Q: A threonine sits beside a leucine in a loop of bacterial S-adenosylhomocysteine hydrolase. How does this antibody Fv meet that loop and its surroundings?

Target: MKTSKVKQRILDYLSARPDENAFIRSEFNALSKSRSGVDKAIRALVAEGLLVRGGYGVLVRGKVGTLTGAVIPAVPVDQFSREVLQKLGVSYGPNSALRAYNDDRSTQIPVWLAYEIGGSRIVRKIYSGKRMVNYERRGKWVPMSR

Starting Fv: VH: QVQLQESGPGLVKPSETLSLTCTVSGFSISSSVWHWVRQAPGKGLEWLGVIDKKGRSKYNTPFTSRLTISVDTSKNQFSLKLSSVTAADTAVYYCARDGESSLDHWGQGTLVTVSS VL: EIVLTQSPDFQSVTPKEKVTITCRASQSVLGFLHWYQQKPDQSPKLLIKHTSTLVSGIPSRFSGSGSGTDFTLTINSLEAEDAATYYCQQQAGGTITFGQGTKLEIK

In silico complex, binder last:
């Protein structure tokens, strides 16, 4: 049966970028004038496991976990969140807790995935399962709605 | 470029253990997941099992009692042992790399004949 | 266990014709269906991964389509070098199965 031209254009876009794992929804805007056509193609690729949702407007290459058989992101959220922030033009670094640990001012190893984003106004919702990215702006926690 | 090569005895007696090693070059064994597949003469492909860098493995159901796959990261090798072999285990044995849920690189294969 | 059934088992084909090989899965394999070519005395060679993604270096006359349980490998304008056995393969659910194979010969 016929494959959506938009779906194939997305697949071609991904194939051209083998070193990238995370994609922002807006990257696909040039592939079709139809927003609904792109969104339908994305839903099909997610249903097929070839993409996994990793946040608001965030799509990640999917793979099958070797031992579990579950469809999971091809790379961990640590890695794909950095790809997303780079694509959004956000300067990011270690947050206050990680800085304190790295500077020997704290012995407590941080368990939360968090970034210091300085003056950036962009706070993208990024997640994998229950694990969500958190942000600090100039050392202060940025509240995130669910 | 990734290369895989199977090695081991080509003749094994019935009831003994078939033992093969796959040597990987051009790629770190720790960076992927690795499979064994076999093909009896004139027959189709049969998956045997898979192993990751931590030595965790999963085997095809008919082989769970007889098959052991192991990995030696220091030698960049992984291995297969199949115990209590019979003539039905005569096949070409392939090692292969898992490339995002497909087998994107294969060894050349080695024929193992089970015969007295 | 997911069983893959290919059709046909065997086909004798004239050069330049279009060839279609089907693969039907006993349950959904999502988009994780792949196609291999195997020539006599050679290892299998990956042609198409993830249903429809052509592997680098594979001629564009090969294409794949389908979803879920029904998949097709198409060879547009068959060439003599395409005489081989073709296998579909799935890895949904963490285990691998292969189809029984489709042998193509040149008339």
């Amino acid at each position: 049966m016929k494959t959506s031209k938009v779906k194939q254009r997305i697949l071609d876009y991904l194939s051209a970028r083998p070193d990238e794992n995370a994609f922002i929804r807006s990257e696909f805007n040039a592939l079709s004038k139809s927003r609904s056509g792109v969104d339908k193609a994305i839903r099909a690729l997610v249903a097929e496991g070839l993409l996994v949702r990793g946040g608001y407007g965030v799509l990640v290459r999917g793979k099958v976990g070797t031992l579990t058989g579950a469809v999971i992101p091809a790379v961990p959220v640590d890695q794909f969140s950095r790809e997303v922030l780079q694509k959004l033009g956000v300067s990011y670094g270690p947050n206050s807790a990680l800085r304190a640990y790295n500077d020997d001012r704290s012995t407590q190893i941080p368990v939360w995935l968090a970034y210091e984003i300085g003056g950036s106004r962009i706070v993208r919702k990024i997640y994998s399962g229950k694990r969500m990215v958190n942000y600090e702006r100039r050392g202060k926690w940025v509240p995130m709605s669910r | 470029q990734v290369q895989l090569q199977e090695s081991g005895p080509g003749l094994v007696k019935p009831s003994e253990t078939l033992s093969l090693t796959c040597t990987v070059s051009g790629f770190s064994i720790s960076s992927s997941v690795w499979h064994w597949v076999r093909q009896a003469p004139g027959k189709g492909l049969e998956w045997l099992g898979v192993i990751d860098k931590k030595g965790r493995s999963k085997y095809n159901t008919p082989f769970t009692s007889r098959l052991t796959i192991s990995v030696d990261t220091s030698k960049n090798q992984f291995s297969l042992k199949l115990s209590s072999v019979t003539a039905a285990d005569t096949a070409v044995y392939y090692c292969a790399r898992d490339g995002e849920s497909s087998l994107d690189h294969w060894g050349q294969g080695t024929l193992v004949t089970v015969s007295s | 266990e997911i069983v893959l059934t290919q059709s046909p088992d065997f086909q004798s084909v004239t050069p330049k014709e279009k060839v279609t090989i089907t693969c039907r899965a006993s349950q959904s394999v999502l988009g994780f269906l792949h196609w291999y070519q195997q020539k006599p005395d050679q290892s299998p060679k990956l042609l198409i991964k993830h249903t429809s993604t052509l592997v680098s270096g594979i001629p564009s006359r090969f294409s794949g389509s389908g979803s879920g349980t029904d998949f097709t490998l198409t060879i547009n304008s068959l060439e003599a070098e395409d005489a081989a056995t073709y296998y579909c393969q799935q890895q949904a659910g963490g285990t691998i199965t292969f189809g029984q194979g489709t042998k193509l010969e040149i008339k």

A: The structures and binding effects here are all inferred by computation rather than observed. Numbering is sequential along each chain, with HC and LC marking the antibody's heavy and light chains.

HC Val33 and Val50 rest against that threonine, target Thr66. HC Arg56 and Lys58 lie along target Leu67, the lysine also hydrogen-bonding to its backbone, while HC Ser101 bonds to the backbone of target Val64. LC Phe32 covers target Gly49, Leu50, Gly62, Lys63 and Val64, and LC His50 also touches that leucine. Target Glu48 meets LC Leu30 and shares a backbone hydrogen bond with LC Gly31.

Q: In the first trial, is HC V33I with HC S57T predicted to bind more weakly than the parent sequence, or more strongly?

A: Far more weakly, most likely. Isoleucine adds a carbon where CDR-H1 meets target Thr66, and threonine adds a branch in CDR-H2, where serine only grazes target Leu67. Crowding is conceivable, but the variant has no reliable modelled pose to show it. The parent sequence stays.

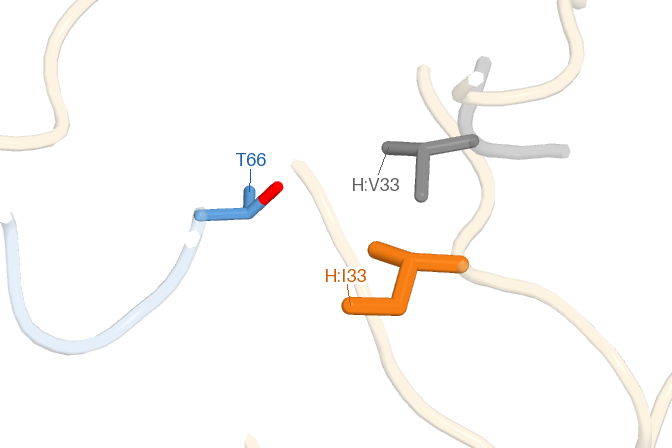
HC V33I beside target Thr66, with the old side chain gray, the new one orange and target residues blue. These views use one predicted model apiece and draw its polar contacts as dashes; the description keeps to bonds found in a majority of the models.

Q: Is HC S57L with LC H50Y expected to keep, gain or lose binding?

A: It is likely to lose a great deal, so both mutations are dropped. Leucine replaces the small serine near target Leu67, and tyrosine enlarges the CDR-L2 ring lying against target Leu50. Either might be too bulky, though the new contacts cannot be placed with confidence.

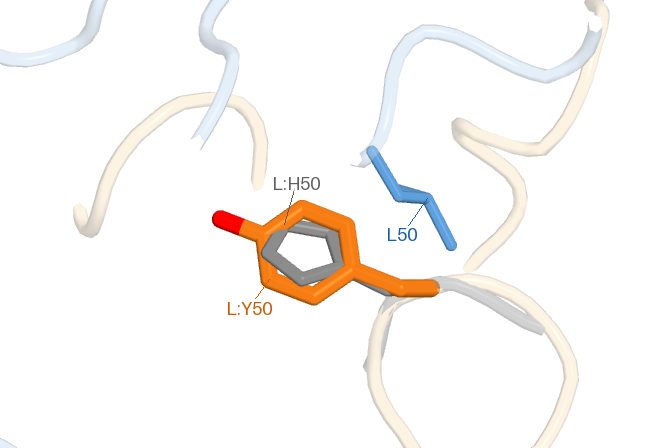
LC H50Y beside target Leu50, with the variant laid onto the parent's pose.

Q: Could HC S57R with LC F32L weaken the predicted interaction?

A: Yes, it likely weakens it severely, and neither is kept. LC Phe32, in CDR-L1, spreads a flat ring over the target patch around Leu50 and Val64, which leucine may cover poorly. Without a dependable pose, though, the long, charged arginine at HC 57 is equally suspect.

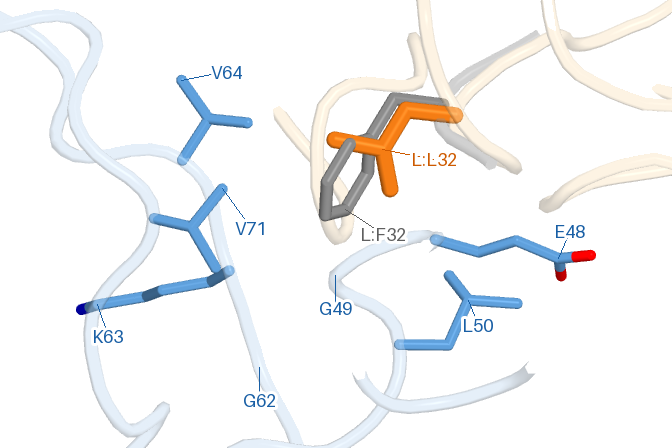
LC F32L laid onto the parent's pose, near target Gly49, Leu50, Lys63 and Val64.

Q: Tell me what LC F32L does to computed affinity when paired with HC V50D.

A: The pair sharply lowers predicted affinity, leaving the parent sequence unchanged. Besides removing the ring, it puts a charge where a CDR-H2 valine touches target Thr66, and burying a carboxylate is usually costly. Again no trustworthy pose emerges, and neither mutation can be singled out.

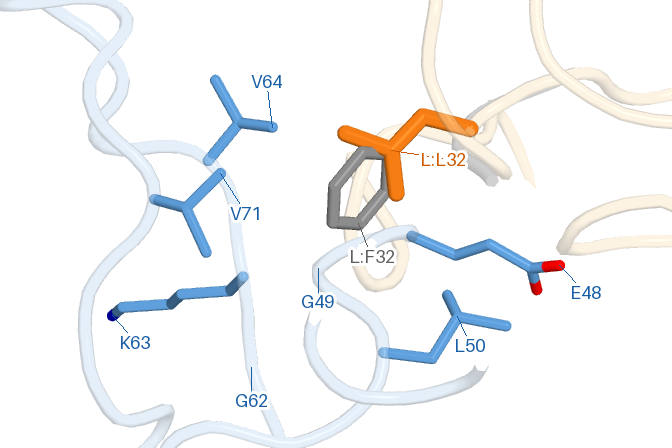
LC F32L overlaid on the parent's pose, with target Glu48 to Leu50, Gly62 to Val64, and Val71.

Q: Would you expect HC V33E alone to loosen the antibody's hold?

A: No, it is predicted to tighten it. Valine simply rests against target Thr66, whereas glutamate hydrogen-bonds to it. A polar partner seems to suit the threonine's hydroxyl, even though HC Lys58 loses its bond and packing with target Leu67. HC Glu33 joins the parent sequence.

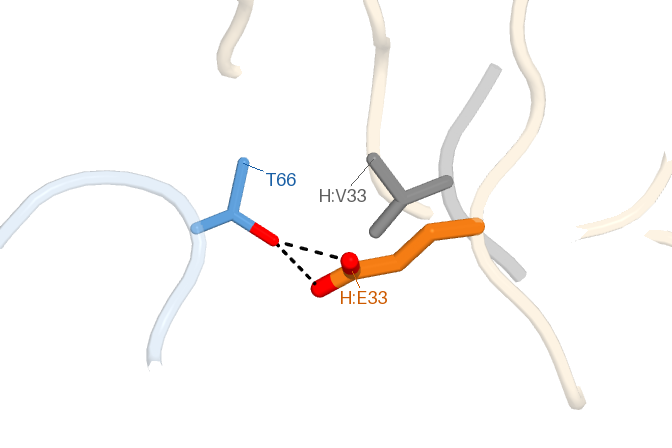
HC V33E beside target Thr66.

Q: Is HC R56V with LC Q91Y expected to leave the target more firmly bound than this new parent does?

A: No, less firmly in the predictions, so neither is retained. Valine still contacts target Leu67, as arginine does. In CDR-L3, glutamine skims target Val64, and tyrosine only skims that residue and target Thr66. Such similar contacts do not explain the loss.

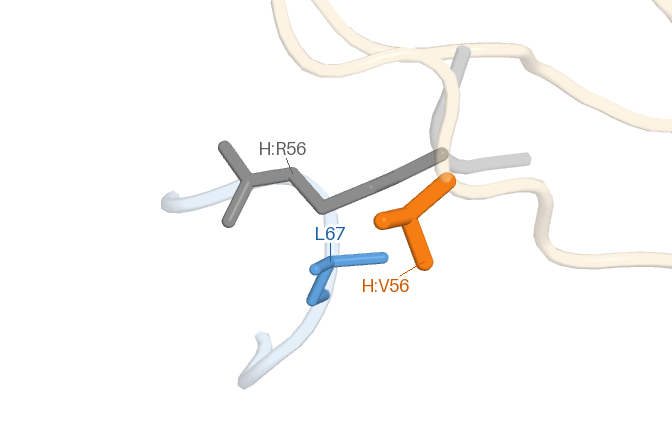
HC R56V beside target Leu67.

Q: Would HC G99Y with HC E100Y, both in CDR-H3, make modelled binding weaker or stronger?

A: Stronger, most likely. HC Glu100 hardly reaches target Pro18 and Arg61, but tyrosine hydrogen-bonds to target Asn21 and lies against target Arg61 and Ala74. A ring with a polar tip plausibly fills that space better. HC 99 has no lasting target contact either way, yet replacing glycine could stiffen the loop, so the credit stays with the pair. Both carry forward.

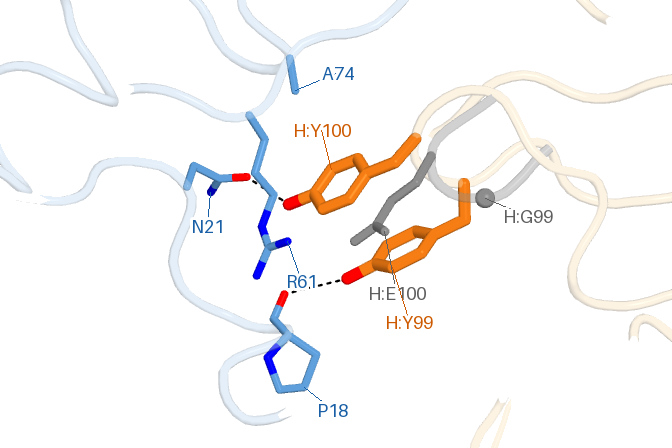
HC E100Y and G99Y, with target Pro18, Asn21, Arg61 and Ala74.

Q: Is HC Y99F with HC Y100R predicted to keep, gain or lose binding?

A: It is likely to gain, and both enter the parent sequence. HC 99 still makes no steady contact. HC Arg100 gives up target Ala74, keeps the bond to target Asn21 and adds one to the backbone of target Pro18. It also stays against target Arg61 despite their like charges, so the extra bond may outweigh the repulsion.

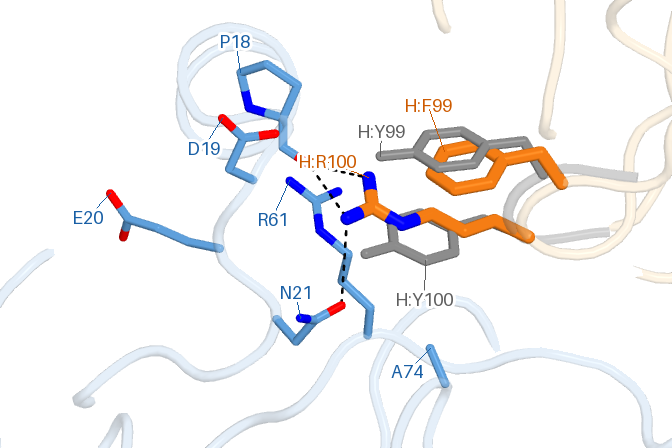
HC Y100R and Y99F, with target Pro18 to Asn21, Arg61 and Ala74.

Q: Could LC L30N with LC G31R weaken the modelled interaction?

A: Yes, it likely weakens it greatly, and both are set aside. Asparagine touches target Glu48, as leucine does. Arginine contacts target Leu50 and forms a salt bridge with target Glu48, but glycine's backbone bond disappears and the new charge approaches target Lys7. LC Phe32 loses target Leu50 and Lys63, and LC Ser52 loses a hydrogen bond that the parent makes to target Gln8. The light chain appears to shift, at a cost not repaid even by another salt bridge, from HC Glu33 to target Lys63.

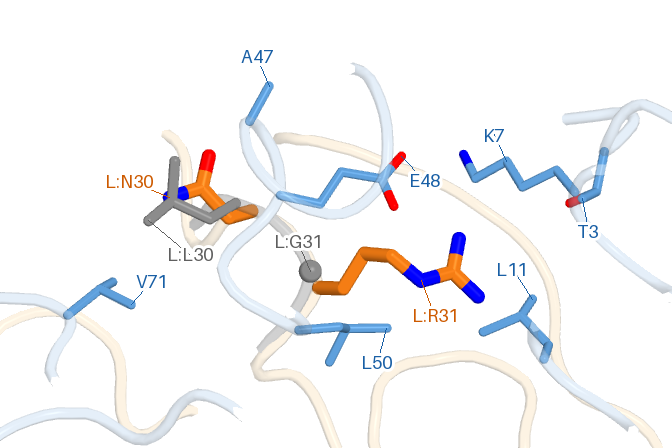
LC G31R and L30N, with target Lys7, Glu48 and Leu50.

Q: What do LC F32W and LC S52K together do to predicted affinity?

A: They lower computed affinity steeply, so the parent sequence stands. Tryptophan keeps most of phenylalanine's contacts but misses target Leu50. In CDR-L2, lysine preserves serine's bond to target Gln8 while bringing positive charge near target Lys7. HC Glu33 again bridges to target Lys63, but LC Leu30 and Gly31 lose their contacts with target Glu48. Bulk, repulsion or both may displace CDR-L1.

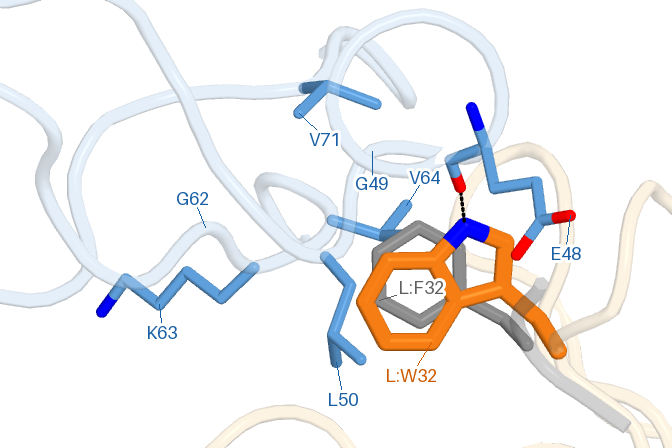
LC F32W, with target Glu48, Gly49, Leu50, Lys63 and Val64.

Q: Would you expect LC F32N with LC S52H to loosen the hold?

A: Yes, the modelled hold is far looser, and neither is adopted. Small, polar asparagine probably cannot replace the ring's broad packing, and histidine may not fit where serine bonds to target Gln8. This remains conjecture, since the pose is uncertain.

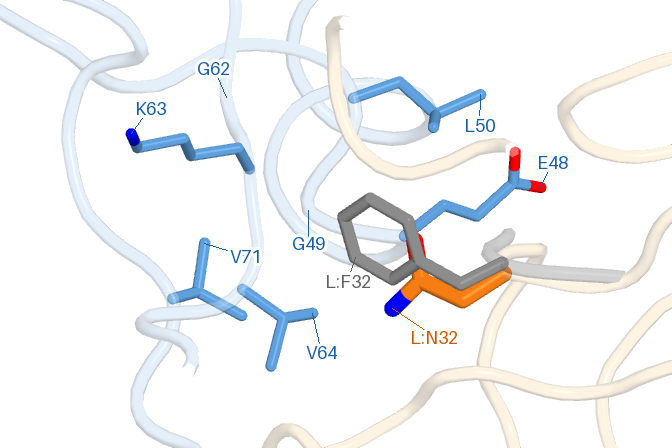
LC F32N laid onto the parent's pose, near target Gly49, Leu50, Lys63 and Val64.

Q: I'm curious whether HC R100Y alone is expected to leave the target more firmly bound.

A: No, less firmly by prediction, so arginine stays. Here tyrosine bonds to both target Asn21 and the Pro18 backbone, keeps target Arg61 and adds target Ala74. Elsewhere, HC Lys58 loses its packing against target Leu67, which the current parent has regained. This trial isolates a preference for arginine over tyrosine, although the local contacts do not account for it.

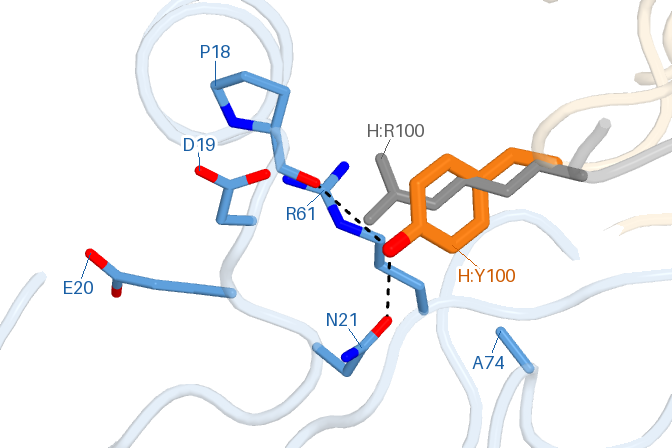
HC R100Y, with target Pro18, Asn21, Arg61 and Ala74.

Q: Is LC G93K predicted to bind more weakly than the parent sequence, or more strongly?

A: Probably neither; the predictions are roughly equal. Glycine and lysine alike only brush target Val64 and Gly69, which suggests this CDR-L3 side chain has room but little to grip. Glycine remains.

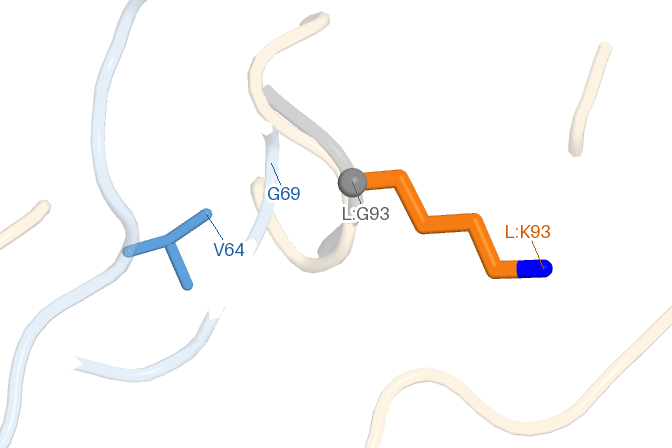
LC G93K near target Val64 and Gly69.

Q: Is HC V50N with HC D52W expected to keep, gain or lose binding?

A: It is predicted to lose binding, and neither is carried forward. In CDR-H2, aspartate scarcely meets target Leu67, whereas tryptophan presses against both it and target Thr66. However, asparagine gives up most of valine's contact with that threonine, and HC Lys58 leaves the leucine. The new packing may be worth less than what is lost.

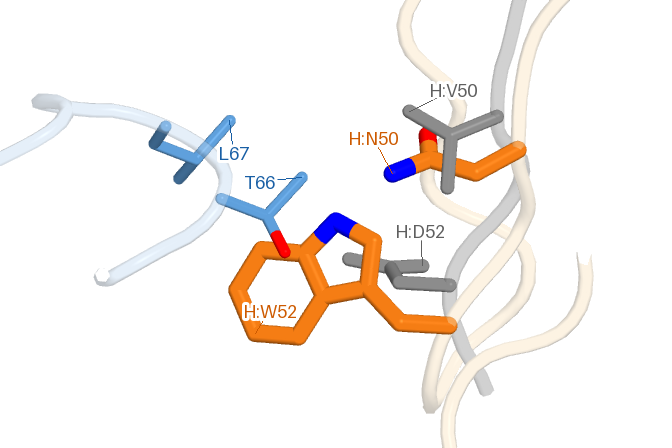
HC D52W and V50N beside target Thr66 and Leu67.

Q: Which design ranks best overall?

A: The one carrying HC V33E, G99F and E100R relative to the start. Its predicted binding is far better, and its interface is modelled with confidence.

Final Fv: VH: QVQLQESGPGLVKPSETLSLTCTVSGFSISSSEWHWVRQAPGKGLEWLGVIDKKGRSKYNTPFTSRLTISVDTSKNQFSLKLSSVTAADTAVYYCARDFRSSLDHWGQGTLVTVSS VL: EIVLTQSPDFQSVTPKEKVTITCRASQSVLGFLHWYQQKPDQSPKLLIKHTSTLVSGIPSRFSGSGSGTDFTLTINSLEAEDAATYYCQQQAGGTITFGQGTKLEIK

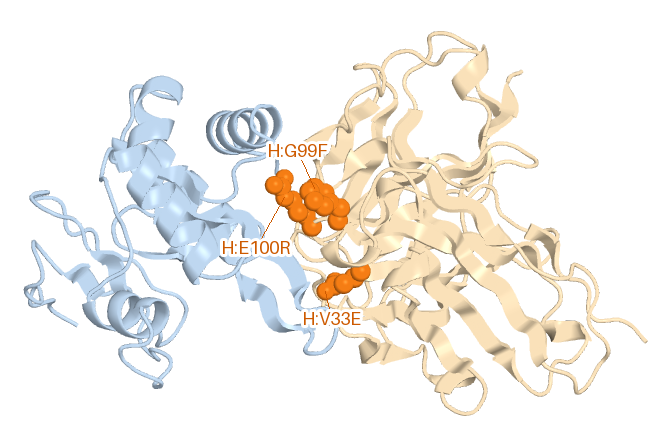
The whole final complex, with the target pale blue, the antibody pale orange and side chains that differ from the start as orange spheres.

Q: What does this target want from a binder?

A: At target Thr66, the predictions favor a hydrogen-bonding glutamate at HC 33 alongside a compact, nonpolar valine at HC 50, with the long HC Arg56 and Lys58 against target Leu67. They favor arginine at HC 100, reaching target Pro18 and Asn21, while HC Ser101 holds the backbone of target Val64. The aromatic at HC 99 has no separately established benefit.

On the light chain, they favor keeping Phe32 across the patch around target Leu50, with LC His50 beside it, LC Leu30 and Gly31 at target Glu48, and a small, polar LC Ser52 at target Gln8. They caution against replacing LC Phe32, enlarging HC Ser57, making HC 50 polar or placing positive charge near target Lys7, though each warning rests on paired mutations.